# Swapping side chains on a minibinder for p-cumate 2,3-dioxygenase

The target is the small oxygenase component of the p-cumate 2,3-dioxygenase system.

Target sequence: MTTQAITERLLLRLEAEEFLVEEAAILDEWRMDDWLALFTEDCRYVVPSTDKPDGDPATDLTLVDDDHERLYWRVHRLKSRHAHREFPSSRTRRQISNVRILAADDDGFTATCTVVVYRYRHGQQDHFVGKYVHELVRTPDGLRIKGRRAELDLERLSPNGAISMVF

Starting binder: GSSSSREIAREIVNEIFERLVEEGGSQAAIELLLKLMEELDEEDFDDEEEEIEVLRELLKEEGIDIDDEEVLEEILDEIDFISMIV

Predicted complex (target, then binder):
């Protein structure tokens, strides 16, 4: 591998990491409109079931399988509930690590990462571990999400909290 | 509710979802929560009390009869959290 090829790969990984860290901050800060704006109009967002993490979203049962319209409604509901709550919502802190580039071309790239979501609510602390896969495309306004897949490590639910059931 | 009441509500929620796990696995519990989320998304609510009453009715249709509003509130929080892992 040439020095130029190594440099290009390293810069691409840094670019991916900057995007993923900013997305995590947007989500942790409850900036739902900013998050939705990261997606292309032809996007797909998938959260597969834990029994078949490599399953086909078109034929297998999924937890979330959104095009842009369904994602818009999901964001709309989250905003409405957040605005109506009398108590503090969950505080989250997303830790992004292990960023890797799976594929790249002139139009964009696909990146994967490990995510750990720490959740703090009413004195209880929990965490969730998962993997993101992002298909990112280059636009005049920056990188945008054409595909997002969140694979949750939910092998067993804990009797200590429903949070383990989600992750 | 008091902090004691919230702790009791959490215990009840955990027991319900643990039972679902034993009968259908973690996927069944998550699928129920996502089904509830999708049905709740079909309505605009003026406040959380209205949303809690609809959630109570939806759970009754699934055979889950919960009177305690703090338990229902915990379920709403889990639904929101699932949606936030977006």
């Amino acid at each position: 591998m040439t020095t130029q090829a190594i440099t290009e790969r390293l810069l691409l990984r840094l670019e991916a990491e900057e995007f993923l860290v900013e997305e995590a901050a947007i989500l942790d800060e409850w900036r739902m409109d900013d998050w939705l704006a990261l997606f292309t109009e032809d996007c797909r967002y998938v959260v597969p079931s834990t029994d078949k993490p490599d399953g086909d979203p078109a034929t297998d049962l999924t937890l979330v399988d959104d095009d842009h319209e369904r994602l818009y409604w999901r964001v709309h509901r989250l905003k409405s509930r957040h605005a109506h709550r009398e108590f503090p919502s969950s505080r989250t802190r997303r830790q992004i690590s292990n960023v890797r580039i799976l594929a790249a071309d002139d139009d964009g790239f696909t990146a994967t990462c490990t995510v750990v979501v720490y959740r703090y609510r009413h004195g209880q602390q929990d965490h969730f571990v998962g993997k993101y896969v992002h298909e990112l495309v280059r636009t005049p306004d920056g990188l945008r999400i054409k595909g997002r897949r969140a694979e949750l490590d939910l092998e067993r639910l804990s009797p200590n909290g429903a949070i383990s059931m989600v992750f | 509710g008091s902090s004691s009441s919230r702790e009791i509500a959490r215990e009840i929620v955990n027991e319900i979802f643990e039972r679902l796990v034993e009968e259908g696995g973690s996927q069944a519990a998550i699928e129920l929560l996502l089904k509830l989320m999708e049905e709740l998304d079909e309505e605009d609510f003026d406040d959380e009390e209205e949303e809690i009453e609809v959630l109570r009715e939806l759970l009754k249709e699934e055979g889950i009869d919960i009177d305690d509003e703090e338990v229902l509130e915990e379920i709403l929080d889990e639904i929101d959290f699932i949606s936030m892992i977006v």

Every structure here, and every gain, loss or tie in binding, is computed rather than measured.

## L40V/E74G/E78D

The starting binder is our incumbent, the design to beat. It has no reliable docking position, so its residues have no known partners. This mutant shortens L40 in helix 2 and E74 and E78 in helix 4. Would you expect it to destabilise the complex?

Yes, the complex is predicted to be less stable. Docking stays uncertain, though glycine may loosen the helix.

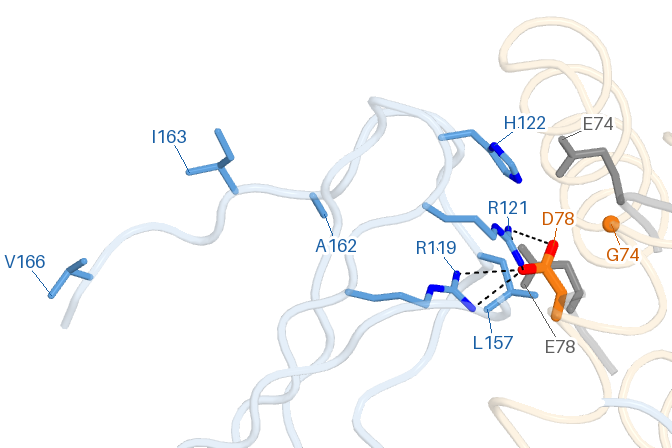
E78D and E74G near target R119, R121 and H122, with old side chains gray, new ones orange and target residues blue. Each close-up shows one of several predicted models, with close polar atoms joined by dashes; the text counts only contacts that most of the models share.

## D41N/E48L

These swaps remove negative charges from helices 2 and 3. Does the mutant gain or lose affinity?

Neither; predicted affinity is conserved. With neither design clearly placed, the tie says little about these acids.

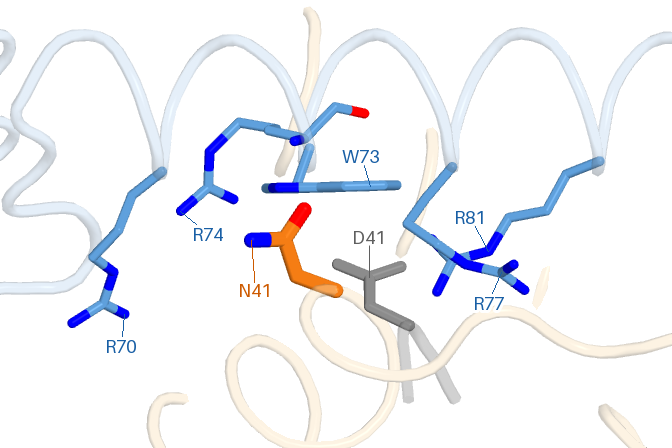
D41N with target R70, W73, R74, R77 and R81.

## E31A/E51R

Helix 2 trades a glutamate for alanine, and helix 3 trades one for arginine. What is your verdict?

Unfavourable; predicted binding goes down. There are no trustworthy contacts to explain why.

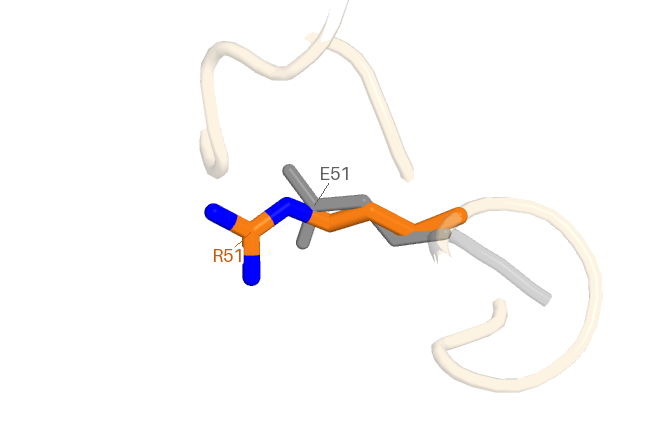
E51R, with the old binder laid onto the new pose and no target residue close enough to draw.

## E18T/E73Q

Glutamates in helices 1 and 4 become neutral but stay polar. What is the expected outcome?

Binding is predicted to be about unchanged, and the binder still finds no definite site.

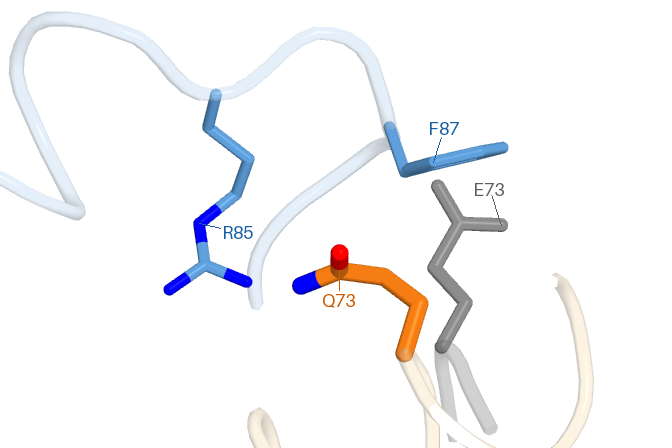
E73Q with target R85 and F87.

## F45Y/E73I/F81I

Loop residue F45 gains a hydroxyl, while helix 4 swaps an acid and an aromatic ring for isoleucines. Would this destabilise the complex?

Yes, modelled stability drops. Without a dependable pose, no single swap can be blamed.

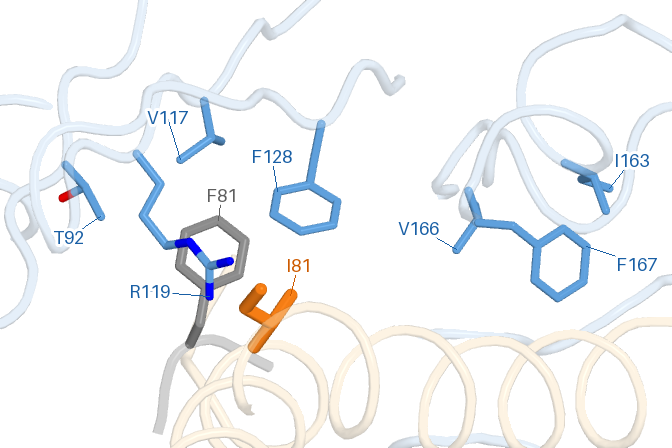
F81I with target T92, V117, R119 and F128.

## R6Q/E73D

Helix 1 loses a positive charge, and the acid at position 73 gets shorter. Is affinity gained or lost?

Neither, in the prediction. Placement remains unresolved, and both polar replacements at 73 have now appeared in ties.

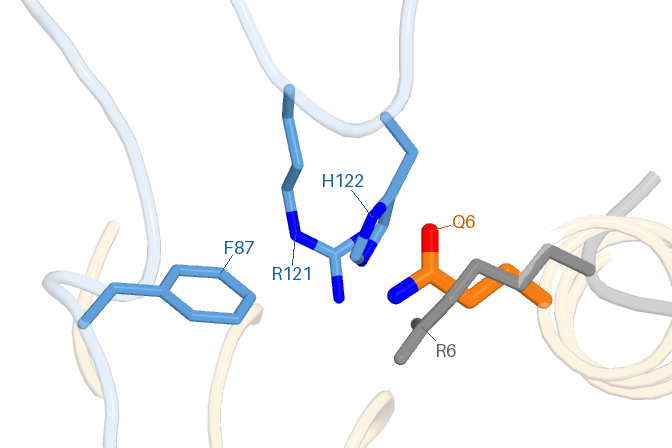
R6Q with target F87, R121 and H122.

## L33V/E51Q/M84Q

L33 shrinks in helix 2, while glutamine replaces an acid in helix 3 and a methionine in helix 4. What verdict would you give?

Unfavourable; computed binding falls. Losing hydrophobic bulk could matter, but the docking is too doubtful to tell.

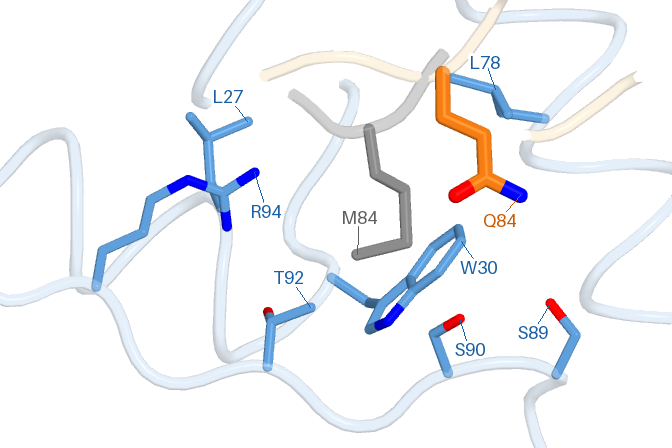
M84Q with target L27, W30, L78 and R94.

## I79N/I85M

In helix 4, one isoleucine turns polar and another becomes a flexible methionine. What should happen to binding?

It is predicted to stay about level, again with no settled interface to interpret.

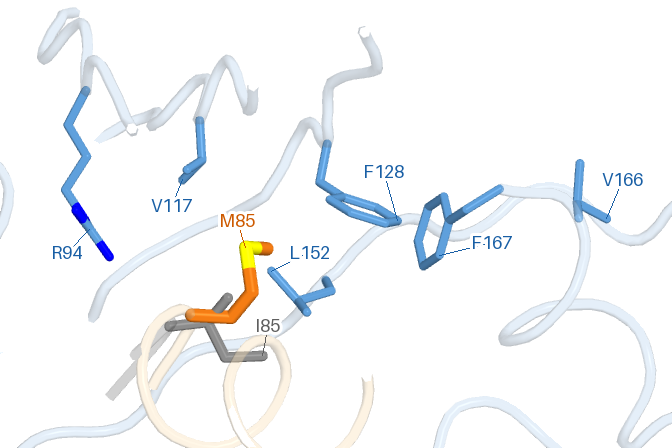
I85M with target R94, V117, F128 and L152.

## E51K/E73A

This mutant reverses a charge in helix 3 and removes one from helix 4. Would you expect a less stable complex?

Yes, that is the prediction. Every mutant replacing E51 has lost ground, hinting that its charge matters, though each carries other swaps and none docks convincingly.

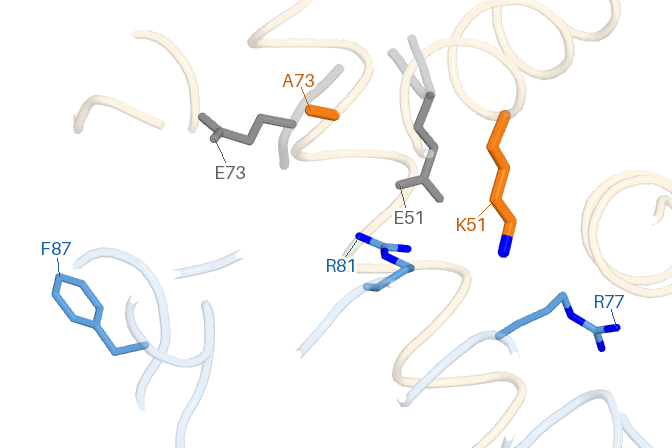
E51K and E73A with target R77, R81 and F87.

## R10M/Q27E/V86T

Methionine replaces arginine in helix 1, helix 2 gains an acid, and the C-terminal valine becomes threonine. Does affinity rise or fall?

Predicted affinity rises, and this mutant becomes the incumbent, now with a credible pose. Binder M10 rests against target R121, H122 and Q124, while binder E27 only grazes target L61. Binder T86 hydrogen-bonds to target Y45 and R148 through backbone atoms, makes a further hydrogen bond to Y45 and leans on V47.

Methionine may avoid repulsion from target R121, and threonine adds a hydroxyl while keeping valine's shape. The swaps arrive together, so none gets sole credit.

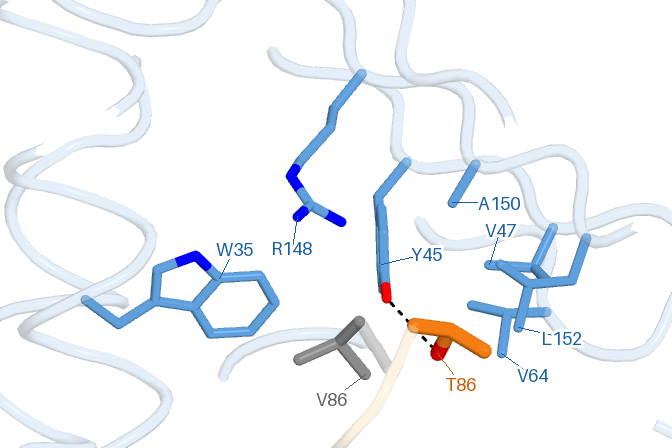
V86T with target Y45, V47 and R148.

## I30L/L40G

In helix 2, binder I30 sits against target L61 and V166, and binder L40 brushes target R77 and R81. What is your verdict on these swaps?

Unfavourable; predicted binding drops and the pose becomes uncertain. L40 contributes little contact, so shrinking it, here as with valine earlier, may harm the binder's own fold.

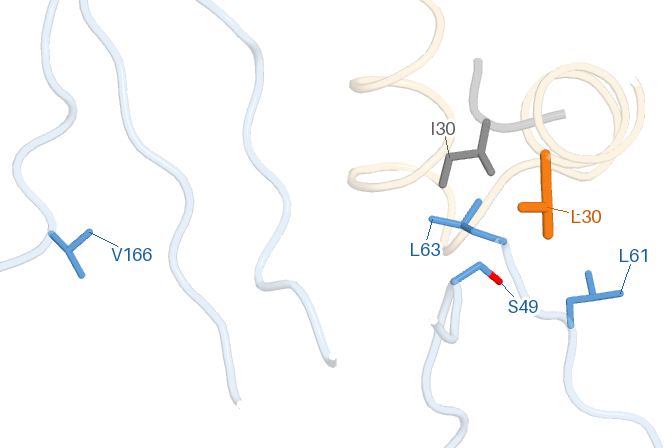
I30L with target S49, L61, L63 and V166.

## E31K/E78Q/F81Y

Binder E31 skims target L61. In helix 4, binder E78 forms salt bridges with target R119 and R121 and touches I163, while binder F81 lies against target T92, R119 and F128. What outcome do you expect?

Weaker predicted binding, with no clear docking. Glutamine cannot form salt bridges, and tyrosine's hydroxyl may fit poorly where phenylalanine sat.

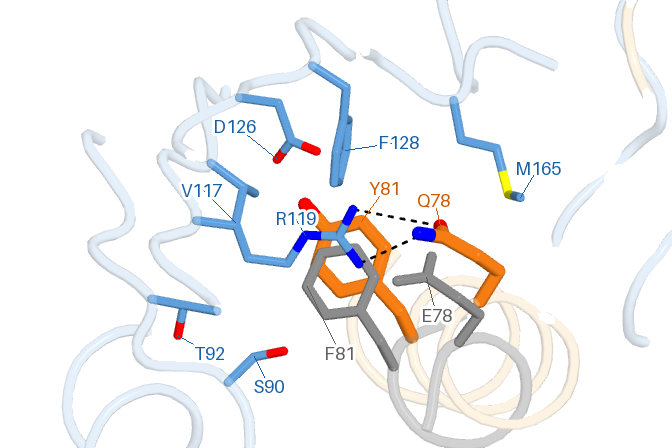
F81Y and E78Q with target T92, V117, R119 and F128.

## D41W/L76Y

Binder D41 pairs with target R74 and R81, and meets R77 through packing and a backbone hydrogen bond. Binder L76, in helix 4, leans on target R85. Would large aromatics here destabilise the complex?

Yes, predicted stability falls and the pose is lost. Tryptophan puts uncharged bulk where a small acid met arginines, a plausible mismatch.

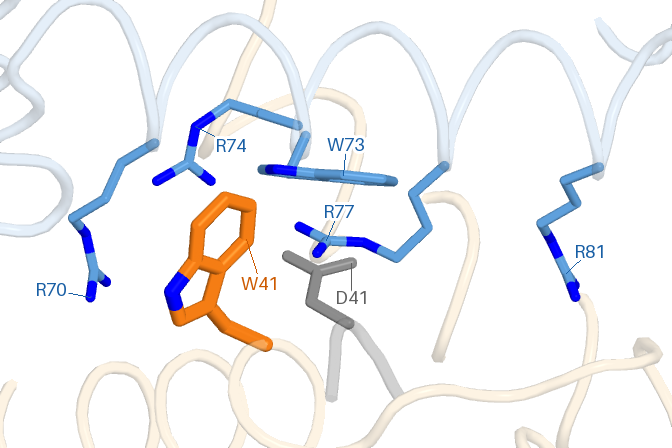
D41W with target W73, R74, R77 and R81.

## D41E/E74Q/F81L

This mutant lengthens the arginine-bound D41 and takes the ring from F81. It also neutralises binder E74, which salt-bridges to target R121 and hydrogen-bonds to H122. Does it gain or lose affinity?

It is predicted to lose a great deal, and no longer docks reliably. Position 41 keeps its charge, but altered reach there, a missing salt bridge at 74 and poorer packing at 81 could all contribute.

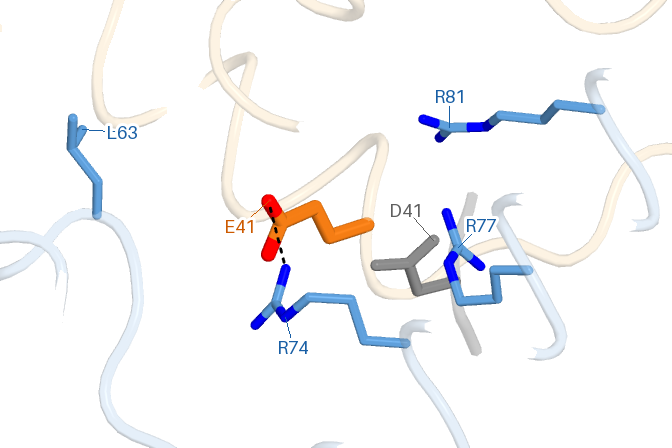
D41E with target R74, R77 and R81.

## D44N/L76E/E78N

Binder loop residue D44 just reaches target H76 and R77. Binder L76 rests on target R85, and binder E78 bridges target R119 and R121. How would you judge these swaps?

Unfavourable; modelled binding declines and placement is unclear. Aspartate, glutamine and asparagine at 78 have all appeared in losing mutants, suggesting that both glutamate's charge and length matter.

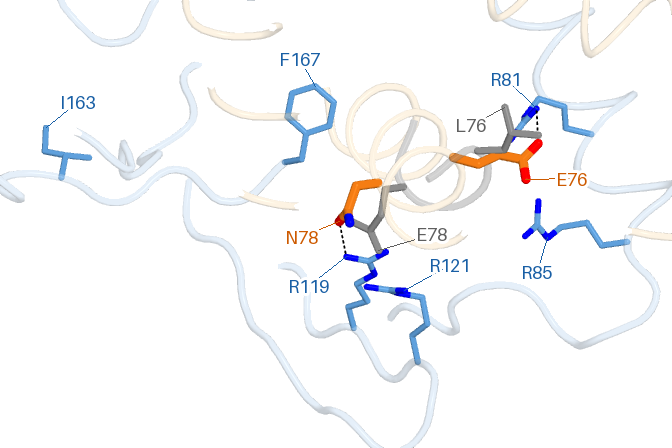
E78N and L76E with target R81, R85, R119 and R121.

## E74K/D80E

Binder E74 pairs with target R121. Further along helix 4, binder D80 salt-bridges to target R81 and R85 and nestles against L78. What is the expected outcome?

Binding is predicted to weaken, leaving no firm pose. As with glycine and glutamine, the salt bridge at 74 is forfeited, and lysine may also repel the arginine. The longer acid at 80 cannot be judged separately.

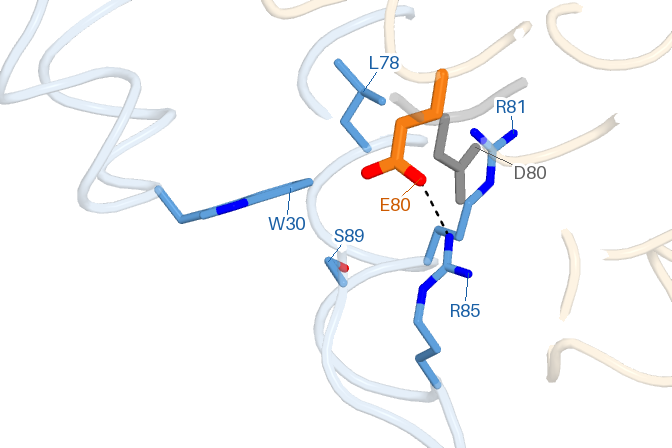
D80E with target W30, L78, R81 and R85.

## S26V/E38Y

Neither S26 nor E38, both in helix 2, keeps steady contact with the target. Would these swaps destabilise the complex?

No, it is predicted to be far more stable, making this the new incumbent. Binder Y38 hydrogen-bonds to target D66 and packs against D66 and R70, while V26 still has no steady partner. Tyrosine plausibly suits a spot where glutamate would face another acid, though the swaps are not tested apart.

The pose also shifts. Binder L34 and M37 now meet target V64 and R74, respectively, and binder E27 approaches the like charge of target D51. Binder D41, E73 and I85 lose their packing on target R77, F87 and L152, in that order.

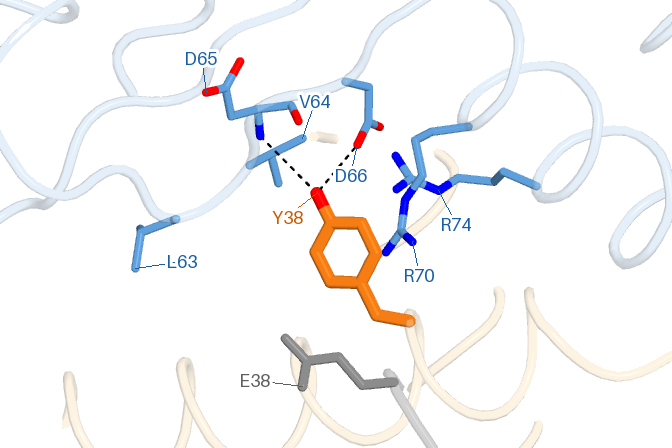
E38Y with target V64, D66, R70 and R74.

## E31R/S83A

Binder E31 now rests on target L63. In helix 4, binder S83 lies against target R74 and L78 and hydrogen-bonds to R77. Is affinity gained or lost?

Predicted affinity is gained, and both swaps are kept. Binder R31 still touches target L63. Binder A83 keeps the packing, trading the bond to target R77 for a backbone hydrogen bond to R74, and binder D44 gains a hydrogen bond to target H76.

Alanine may steady the helix. The contacts do not explain why arginine at 31 accompanies a gain when alanine and lysine accompanied losses.

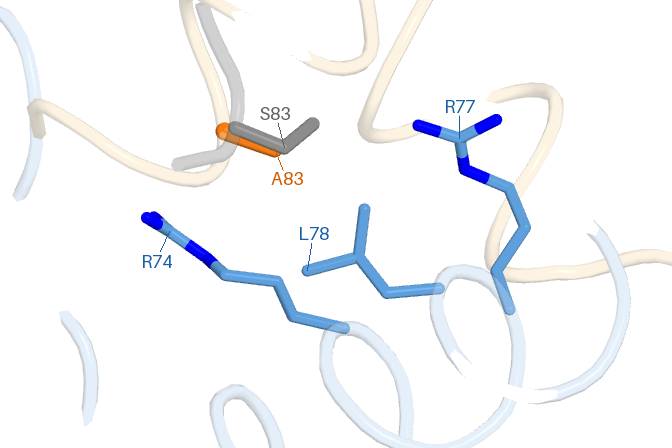
S83A with target R74, R77 and L78.

## What this target wants

The best design carries R10M/S26V/Q27E/E31R/E38Y/S83A/V86T. It has a confidently modelled interface and is predicted to bind far better than the start.

Final binder: GSSSSREIAMEIVNEIFERLVEEGGVEAAIRLLLKLMYELDEEDFDDEEEEIEVLRELLKEEGIDIDDEEVLEEILDEIDFIAMIT

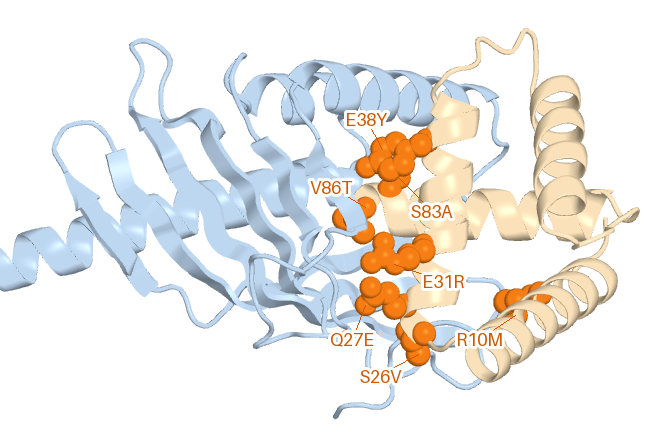
The final complex, with the target pale blue, the binder pale orange and side chains that differ from the start as orange spheres.

The predictions favour acids facing the target's arginines. Binder E74 and E78 engage target R121, with E78 also reaching R119. Binder D41, E48, E51, D77 and D80 cover the cluster of target R77, R81 and R85.

They also favour nonpolar packing among those charges: binder F81 on target T92, V117 and R119, binder M84 on target L27, W30, M32 and L78, and binder I85 on target V117 and F128. Binder V26, I30 and L34 add a hydrophobic face against target L154, L157, L63 and V64.

Among the retained swaps, the models favour methionine at 10 beside target R121, tyrosine at 38 to bond with target D66, a small alanine at 83, and threonine at 86 to bond with target Y45 and R74.

Since every mutant combines swaps, the warnings are inferences. The predictions argue against neutralising or reversing E51, E74 or E78, enlarging D41, shortening E78 or L40, replacing L76 or F81, and making M84 polar.